Single mutations in a nanobody designed against a putative gamma-glutamylcyclotransferase

A surface built mostly from loops and helices, with aromatic and aliphatic side chains lying among charged ones, poses a mixed chemical problem. A binder must cover the nonpolar groups while compensating the polar ones for the water they lose. The site considered here is such a surface, on a putative gamma-glutamylcyclotransferase from Acetobacteraceae, and the binder is a nanobody (VHH).

Target sequence: MRVFLYGTLLDPRVLAARAGRHGLRGVPAILPGWRRVALRGQPYPTLLRARCHSVHGLVVTLAGAPLRRLHAYEGAAYRLRPVRLRLSRGRLAALAWIAHPALAAAGSPWRTLP

Starting nanobody sequence: EVQLVESGGGLVQPGGSLTLSCAASGSDFSINNMAWYRQAPGKKRELVAGINSLYGIAYADSVKGRFTISRDNAKNSVYLQMNSLRAEDTAVYYCAVYGGFASGILHWGQGTLVTVSS

Predicted complex (target, then binder):
């Protein structure tokens, strides 16, 4: 299962710790037509549809116990939703953990990455 | 396992400034996502600011432009610089390690009291 990471799991040390597996490799990917925002009153991000915006992140392949651990880490507020990514070599169908839009703080960009 | 100790709370006048510190011990601080929460009397605990392992920062709307969160991984510490303090900032301030949404807060500090009063 291909999953687009755009939040705290972009740190490979955090990803390894929370998935319970080292050596998970992400490929750079762009998610067009979305923007990254905060959840209301929370330090966690989500995605909202937004024309002319893009989100930079990583796509990883997850299955079995690593996928279950990361799903438990993200929790019930997030659902794996279909997304279409751009990579250097074309387009890719993937999933992303996206919270219900009503939980999003639409006016509060979630900024990560130096 | 992980222990968090806040310091720097106290009494300050409106418009004043205060710096809170949180020293962490235990497991690898550099991968921890850190936050400050606060709880005023009769209210629920609320997020003030968060700083993740990649130095991504989030602020509550009520403190944006006035408060600054930072971290020093070499000292296993997180800081909250509070400027332009107001009476409504009076609360017990808690350092926290946060996980994912379902995991919630993994560890809480004991808290440090900030009182903003003339």
């Amino acid at each position: 299962m291909r999953v687009f990471l755009y939040g705290t799991l972009l740190d490979p040390r955090v990803l390894a710790a929370r998935a319970g597996r080292h050596g998970l490799r992400g490929v750079p990917a762009i998610l067009p037509g979305w923007r990254r925002v905060a959840l209301r009153g929370q330090p966690y991000p989500t995605l909202l549809r937004a024309r002319c915006h893009s989100v930079h992140g990583l796509v990883v392949t997850l299955a079995g116990a690593p996928l279950r651990r990361l799903h438990a880490y993200e929790g019930a507020a997030y659902r794996l939703r279909p997304v279409r990514l751009r990579l250097s070599r074309g387009r890719l169908a993937a999933l992303a953990w996206i919270a219900h839009p009503a939980l999003a703080a639409a006016g509060s960009p979630w900024r990560t990455l130096p | 396992e992980v222990q968090l100790v806040e310091s720097g709370g106290g009494l300050v006048q409106p418009g004043g400034s205060l710096t809170l510190s949180c020293a962490a011990s235990g497991s690898d601080f550099s991968i921890n996502n850190m936050a400050w929460y606060r709880q005023a009397p009769g209210k629920k605990r609320e997020l003030v600011a968060g700083i993740n392992s990649l130095y991504g920062i989030a602020y509550a709307d009520s403190v944006k432009g006035r408060f600054t969160i930072s971290r020093d991984n070499a000292k296993n510490s997180v800081y909250l610089q509070m400027n332009s303090l107001r009476a409504e900032d009076t609360a017990v301030y808690y350092c926290a390690v946060y996980g994912g949404f379902a995991s919630g807060i993994l560890h809480w500090g004991q808290g440090t009291l900030v009182t903003v009063s003339s």

All structures and effects described here are computational predictions, and none has been measured. Residues are numbered sequentially along each chain, not by an antibody scheme. Each variant carries one mutation and is compared with the template, the best design up to that point, which is initially the starting nanobody.

G104I, in CDR3, is predicted to be unfavorable for binding. The binder's glycine only grazes target Y44, and with isoleucine in its place the nanobody cannot be positioned reliably on the target. A branched side chain may need room, or a backbone conformation, that this part of the loop cannot supply. The template is unchanged.

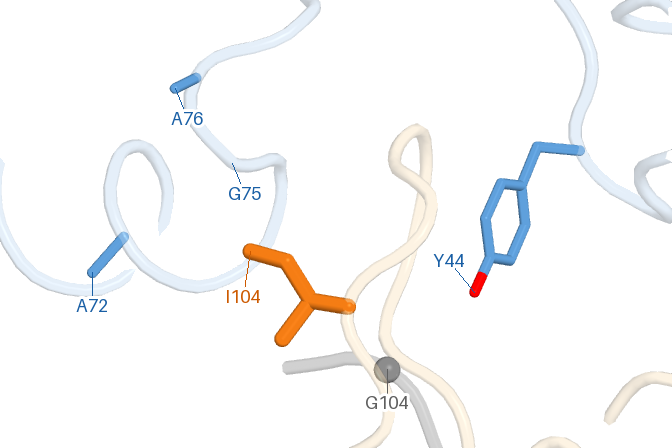
G104I is shown with the old side chain in gray, the new one in orange and target residues Y44, A72, G75 and A76 in blue. Dashes in these pictures mark polar contacts in a single prediction; the text goes by what most predictions agree on, which may be fewer bonds.

For L106V, further along CDR3, the predicted effect on binding is neutral. The leucine makes marginal contact with target R18, and the shorter valine has no consistent partner. Elsewhere, binder N52 gains contact with target W110 and binder Y55 with target L113, without a net benefit. Position 106 appears peripheral enough to tolerate a smaller aliphatic residue, and the template keeps leucine.

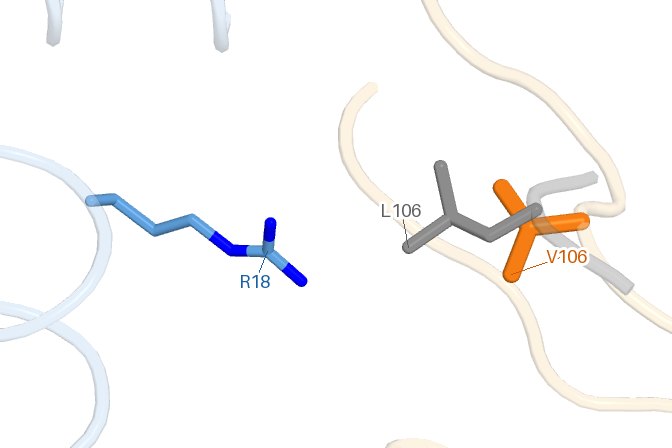
L106V is shown with target R18.

With A58N in CDR2, the nanobody is expected to outbind the template. Alanine scarcely reaches target P43, whereas asparagine rests against both P43 and W110 of the target. The backbone of binder S30 also gains a hydrogen bond to target R13. The longer side chain probably fills space beside the two rings while keeping an amide available for polar partners. This variant becomes the template.

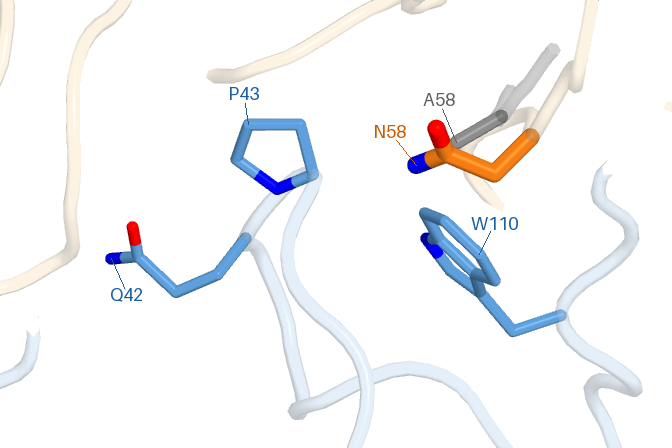
A58N is shown with target Q42, P43 and W110.

G56Y, also in CDR2, is favorable for predicted binding. The glycine forms a main-chain hydrogen bond with the backbone of target T112, while the tyrosine lies against target L10, R36, W110, R111 and T112. Binder I57 also gains contact with target L113, and binder N58 with target A38. A phenol ring suits such mixed surroundings, since it can cover nonpolar groups and lie alongside arginines, and this broader packing plausibly accounts for the gain. The mutation is carried forward with A58N.

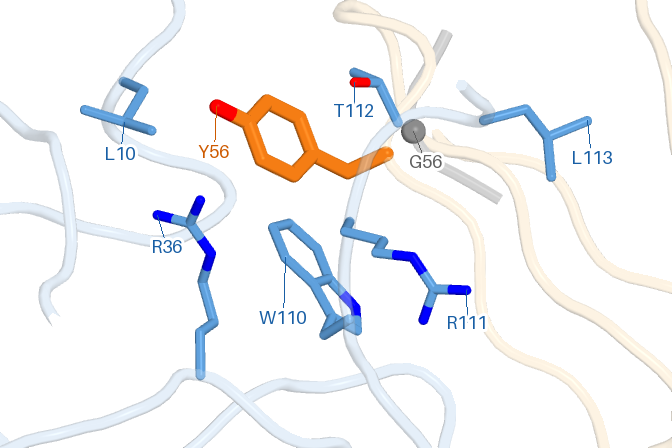
G56Y is shown with target L10, R36, W110, R111, T112 and L113.

When G104A in CDR3 is evaluated, the prediction is strongly unfavorable. In this template the backbone of binder G104 hydrogen-bonds to target Y44, and the alanine variant yields no dependable model of the complex. Since a methyl group is disfavored as well as isoleucine, the position may depend on the close approach or backbone angles that glycine allows. Glycine stays.

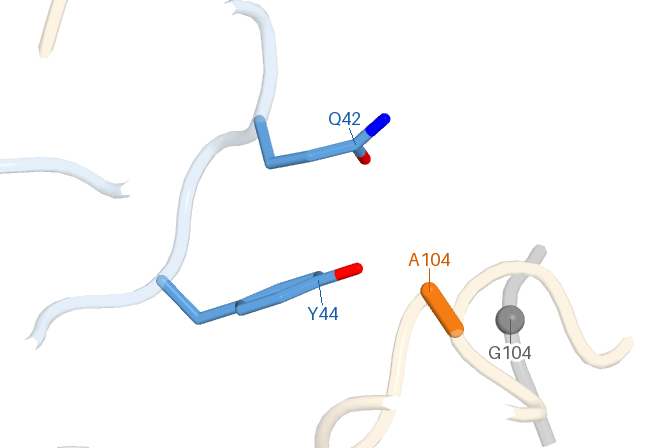
G104A is shown with target Q42 and Y44.

A nanobody carrying G99A in CDR3 is expected to bind far less well than the template. The hydrogen bond from this residue's backbone to target Y44 survives, the new methyl group meets target Y73, and binder N33 gains a hydrogen bond to Y73. However, binder F101 loses its main-chain hydrogen bond with the backbone of that same tyrosine. One reading is that the methyl group disturbs the alignment of CDR3, at a cost that the added contacts cannot repay. The mutation is dropped.

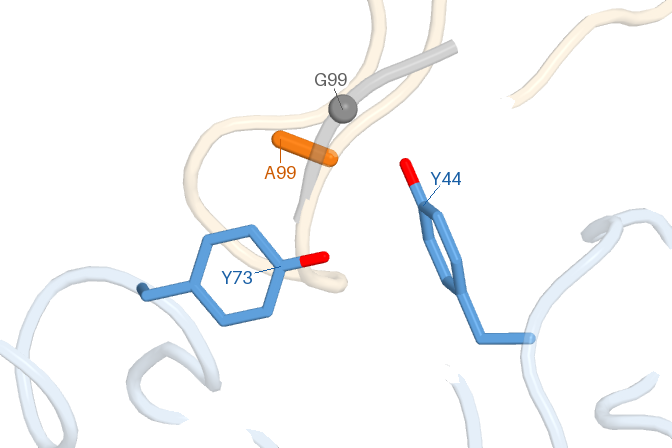
G99A is shown with target Y44 and Y73.

N52L, in CDR2, is computed to be highly unfavorable. The asparagine sits against target W110, and the leucine variant has no well-defined placement on the target. A hydrophobic residue might seem a natural neighbor for tryptophan, but leucine lacks the flat shape and hydrogen-bonding ability of the amide, either of which may matter here. The template retains N52.

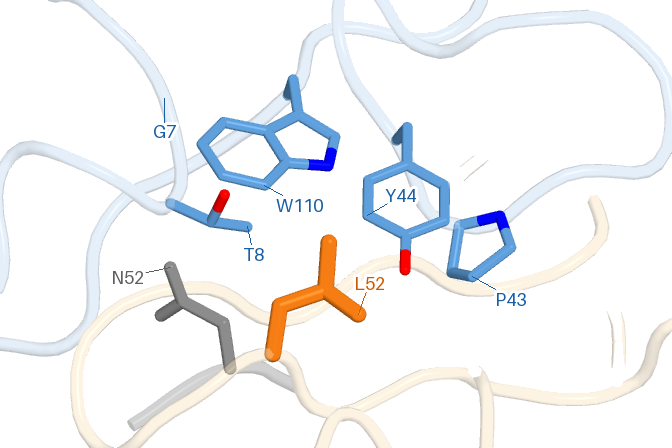
N52L is shown with target G7, T8, P43, Y44 and W110.

For S53Y, the next position in CDR2, the predicted effect is a large loss. Serine hydrogen-bonds to target D11, and with tyrosine the arrangement of the complex becomes uncertain. Both residues carry a hydroxyl, but tyrosine holds it much farther from the backbone, probably too far to serve the same carboxylate. Serine is kept.

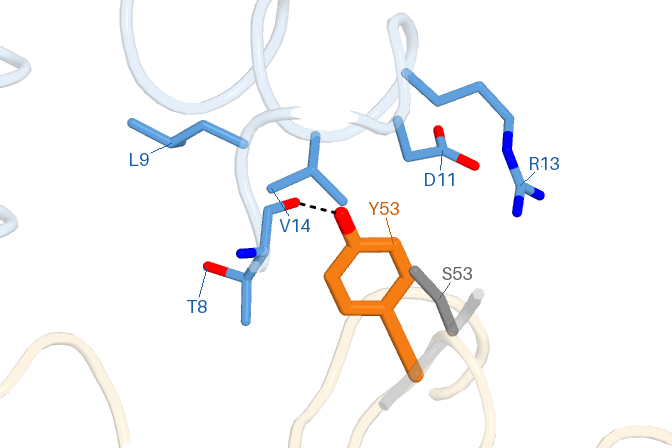
S53Y is shown with target T8, L9, D11, R13 and V14.

With L54H in CDR2, modelled binding falls far below that of the template. The leucine lies against target L10 and D11, while the histidine variant cannot be placed with confidence. A polar imidazole is probably a poor substitute in a contact between two leucines, even with an aspartate nearby as a possible partner. The template stands.

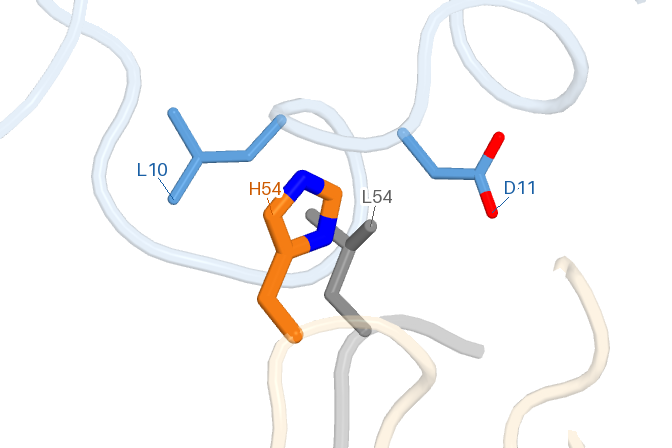
L54H is shown with target L10 and D11.

N58V, in CDR2, is strongly unfavorable in the prediction. In the current template the asparagine contacts target A38, P43 and W110 and hydrogen-bonds to the backbone of target Q42. The valine variant gives no reliable complex. Neither valine nor the original alanine can make that side-chain hydrogen bond, which suggests that the position rewards polarity as well as reach. Asparagine remains.

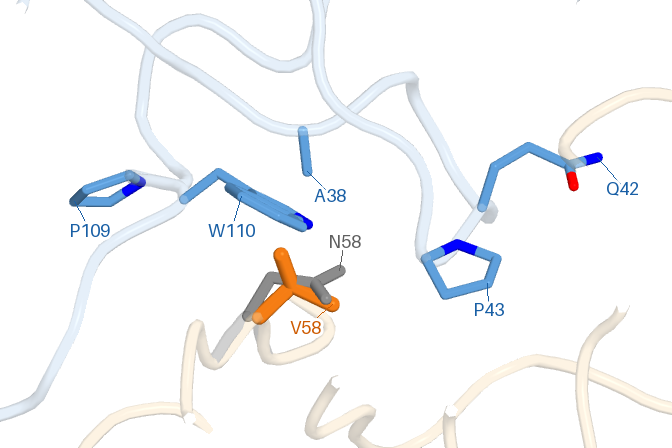
N58V is laid onto the template's pose and shown with target A38, Q42, P43, P109 and W110.

Evaluation of Y55W, in CDR2, gives a neutral prediction. Tyrosine only brushes target R111 and T112, and tryptophan touches these and target L113 just as lightly. The side chain seems to lie at the rim of the interface, where a larger ring adds little. The template keeps tyrosine.

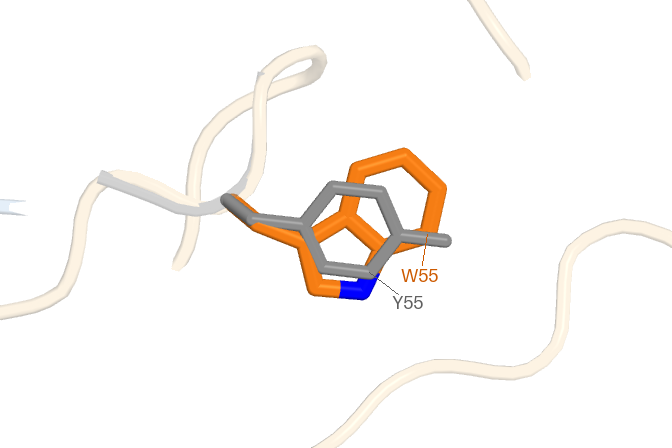
Y55W is shown alone, with no target residue close enough to be drawn.

With L54Y in CDR2, the nanobody is expected to underperform the template by a wide margin. Leucine's contacts with target L10 and D11 give way to an uncertain binding geometry. Taken with the histidine result, this suggests that the position suits a branched aliphatic side chain better than a flat ring bearing a polar group. Leucine is retained.

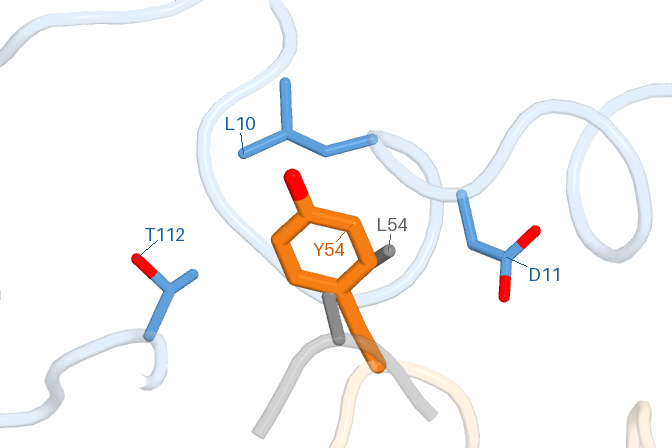
L54Y is shown with target L10, D11 and T112.

G99E, in CDR3, is very unfavorable for predicted binding. The glycine backbone hydrogen-bonds to target Y44, and no trustworthy arrangement emerges with glutamate. Charge may contribute, but uncharged alanine also fares badly, so the simpler inference is that the loop has little tolerance for a side chain here. The mutation is not kept.

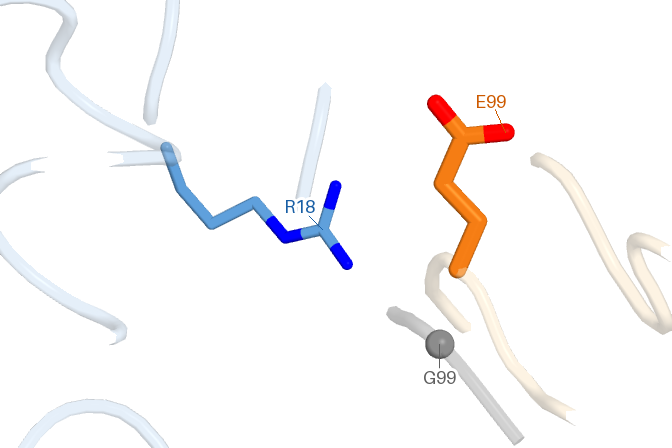
G99E is shown with target R18.

For A102G, also in CDR3, the predicted effect is a large gain. Alanine makes only glancing contact with target A72, Y73, E74 and G75, whereas glycine forms main-chain hydrogen bonds with the backbones of target Y73 and E74. Removing the methyl group probably lets the loop approach or turn so that the two backbones pair. This appears to outweigh the accompanying loss of the hydrogen bond between the backbone of binder G99 and target Y44. A102G joins A58N and G56Y in the template.

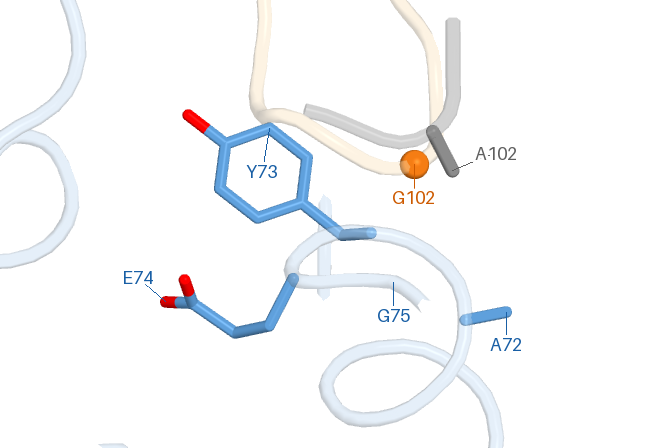
A102G is shown with target A72, Y73, E74 and G75.

A nanobody carrying Y98E in CDR3 is expected to bind much more weakly than this template. The binder's tyrosine rests on target P43 and Y44, and the glutamate variant finds no convincing position on the target. Proline and tyrosine rings are good partners for an aromatic side chain, while a carboxylate would probably cover them poorly and be costly to remove from water. Tyrosine stays.

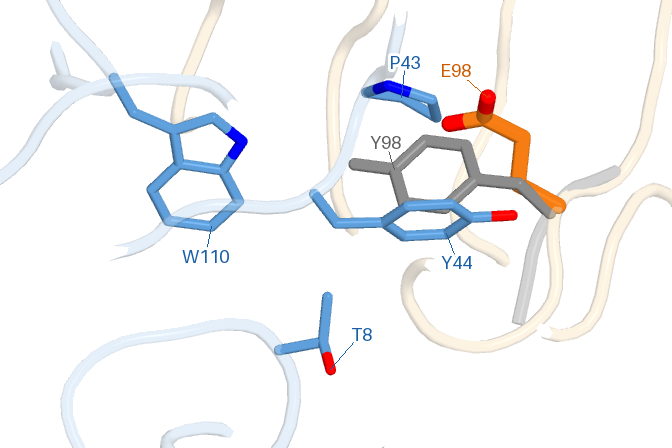
Y98E is laid onto the template's pose and shown with target T8, P43, Y44 and W110.

L54H, now made in the template containing G102, is again predicted to be strongly unfavorable. This time the contacts can be compared: histidine keeps leucine's contact with target D11 but loses the one with target L10, and the backbone of binder S30 loses its hydrogen bond to target R13. This supports the inference that nonpolar packing against L10 matters and that the change in CDR3 does not make it dispensable. The template is unchanged.

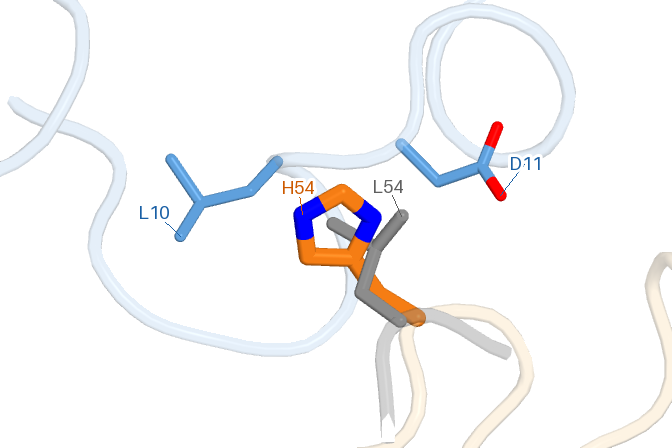
L54H is shown beside target L10 and D11.

When Y98F in CDR3 is evaluated, predicted binding is far worse. Phenylalanine lies against target P43 and Y44 as tyrosine does, so the contacts do not explain the loss. The hydroxyl is the only chemical difference and may help to shape the loop or satisfy a nearby polar group, but that is conjecture. Tyrosine is retained.

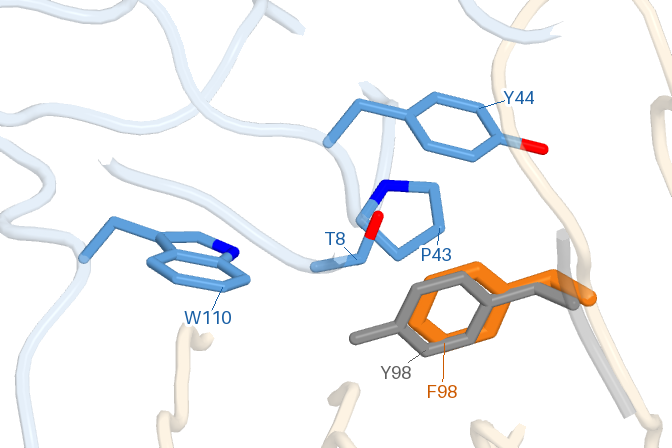
Y98F is shown with target T8, P43, Y44 and W110.

With S53H in CDR2, the nanobody is expected to fall far short of the template. Serine hydrogen-bonds to target D11, and the histidine variant has no dependable orientation on the target. Histidine, like tyrosine, can donate a hydrogen bond, so the two results together suggest that the donor here must also be small. The mutation is discarded.

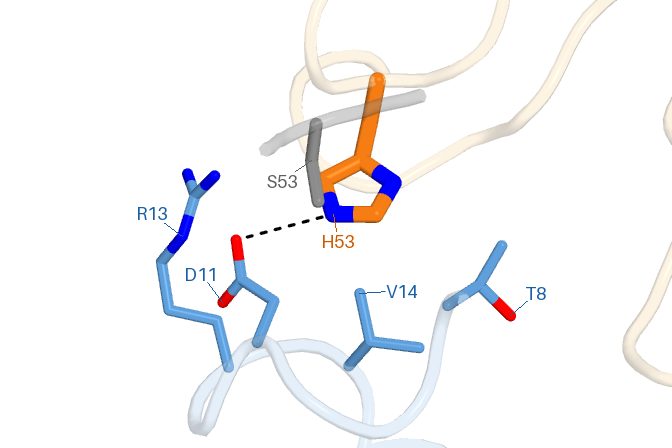
S53H is shown with target T8, D11, R13 and V14.

The best design of the series combines G56Y, A58N and A102G. Its predicted binding is far better than that of the starting nanobody, and its interface is modelled with confidence.

Final nanobody sequence: EVQLVESGGGLVQPGGSLTLSCAASGSDFSINNMAWYRQAPGKKRELVAGINSLYYINYADSVKGRFTISRDNAKNSVYLQMNSLRAEDTAVYYCAVYGGFGSGILHWGQGTLVTVSS

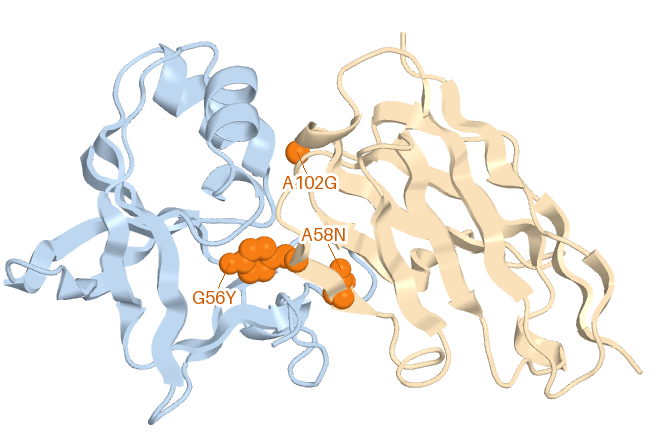
The whole final complex is shown with the target in pale blue, the binder in pale orange and the side chains that differ from the start as orange spheres.

The predictions favor a binder that meets this target with closely fitted side chains in CDR2 and a combination of aromatic rings and accessible backbone in CDR3. In CDR2 they favor tyrosine at 56, against the target patch of L10, R36, W110, R111 and T112, and asparagine at 58, which contacts target A38 and W110 and hydrogen-bonds to the backbone of target Q42. They also favor asparagine at 52 beside target W110, a small hydroxyl at 53 for target D11, and leucine at 54 against target L10. In CDR3 they favor tyrosine, hydroxyl included, at 98 over target P43 and Y44, and glycine at 99, 102 and 104, with binder G102 pairing with the backbone of target Y73 and E74.

Other positions contribute to the modelled interface but are not varied, so their preferences remain open. Binder F101 lies among target L39, Q42, Y44, A77 and Y78, and the backbones of binder G100, F101 and I57 hydrogen-bond to target Y44, Y73 and R111, respectively. In CDR1, S30 and I31 engage target R13. From the framework, L47 covers target G41 to P43, while D61 and K64 hydrogen-bond to target S108 and G107.

Conservative changes at binder positions 55 and 106 make little predicted difference. The changes that the predictions argue against are side chains added at 99 or 104, rings at 53 or 54, aliphatic replacements for the asparagines at 52 and 58, and replacement of the tyrosine at 98, even by phenylalanine.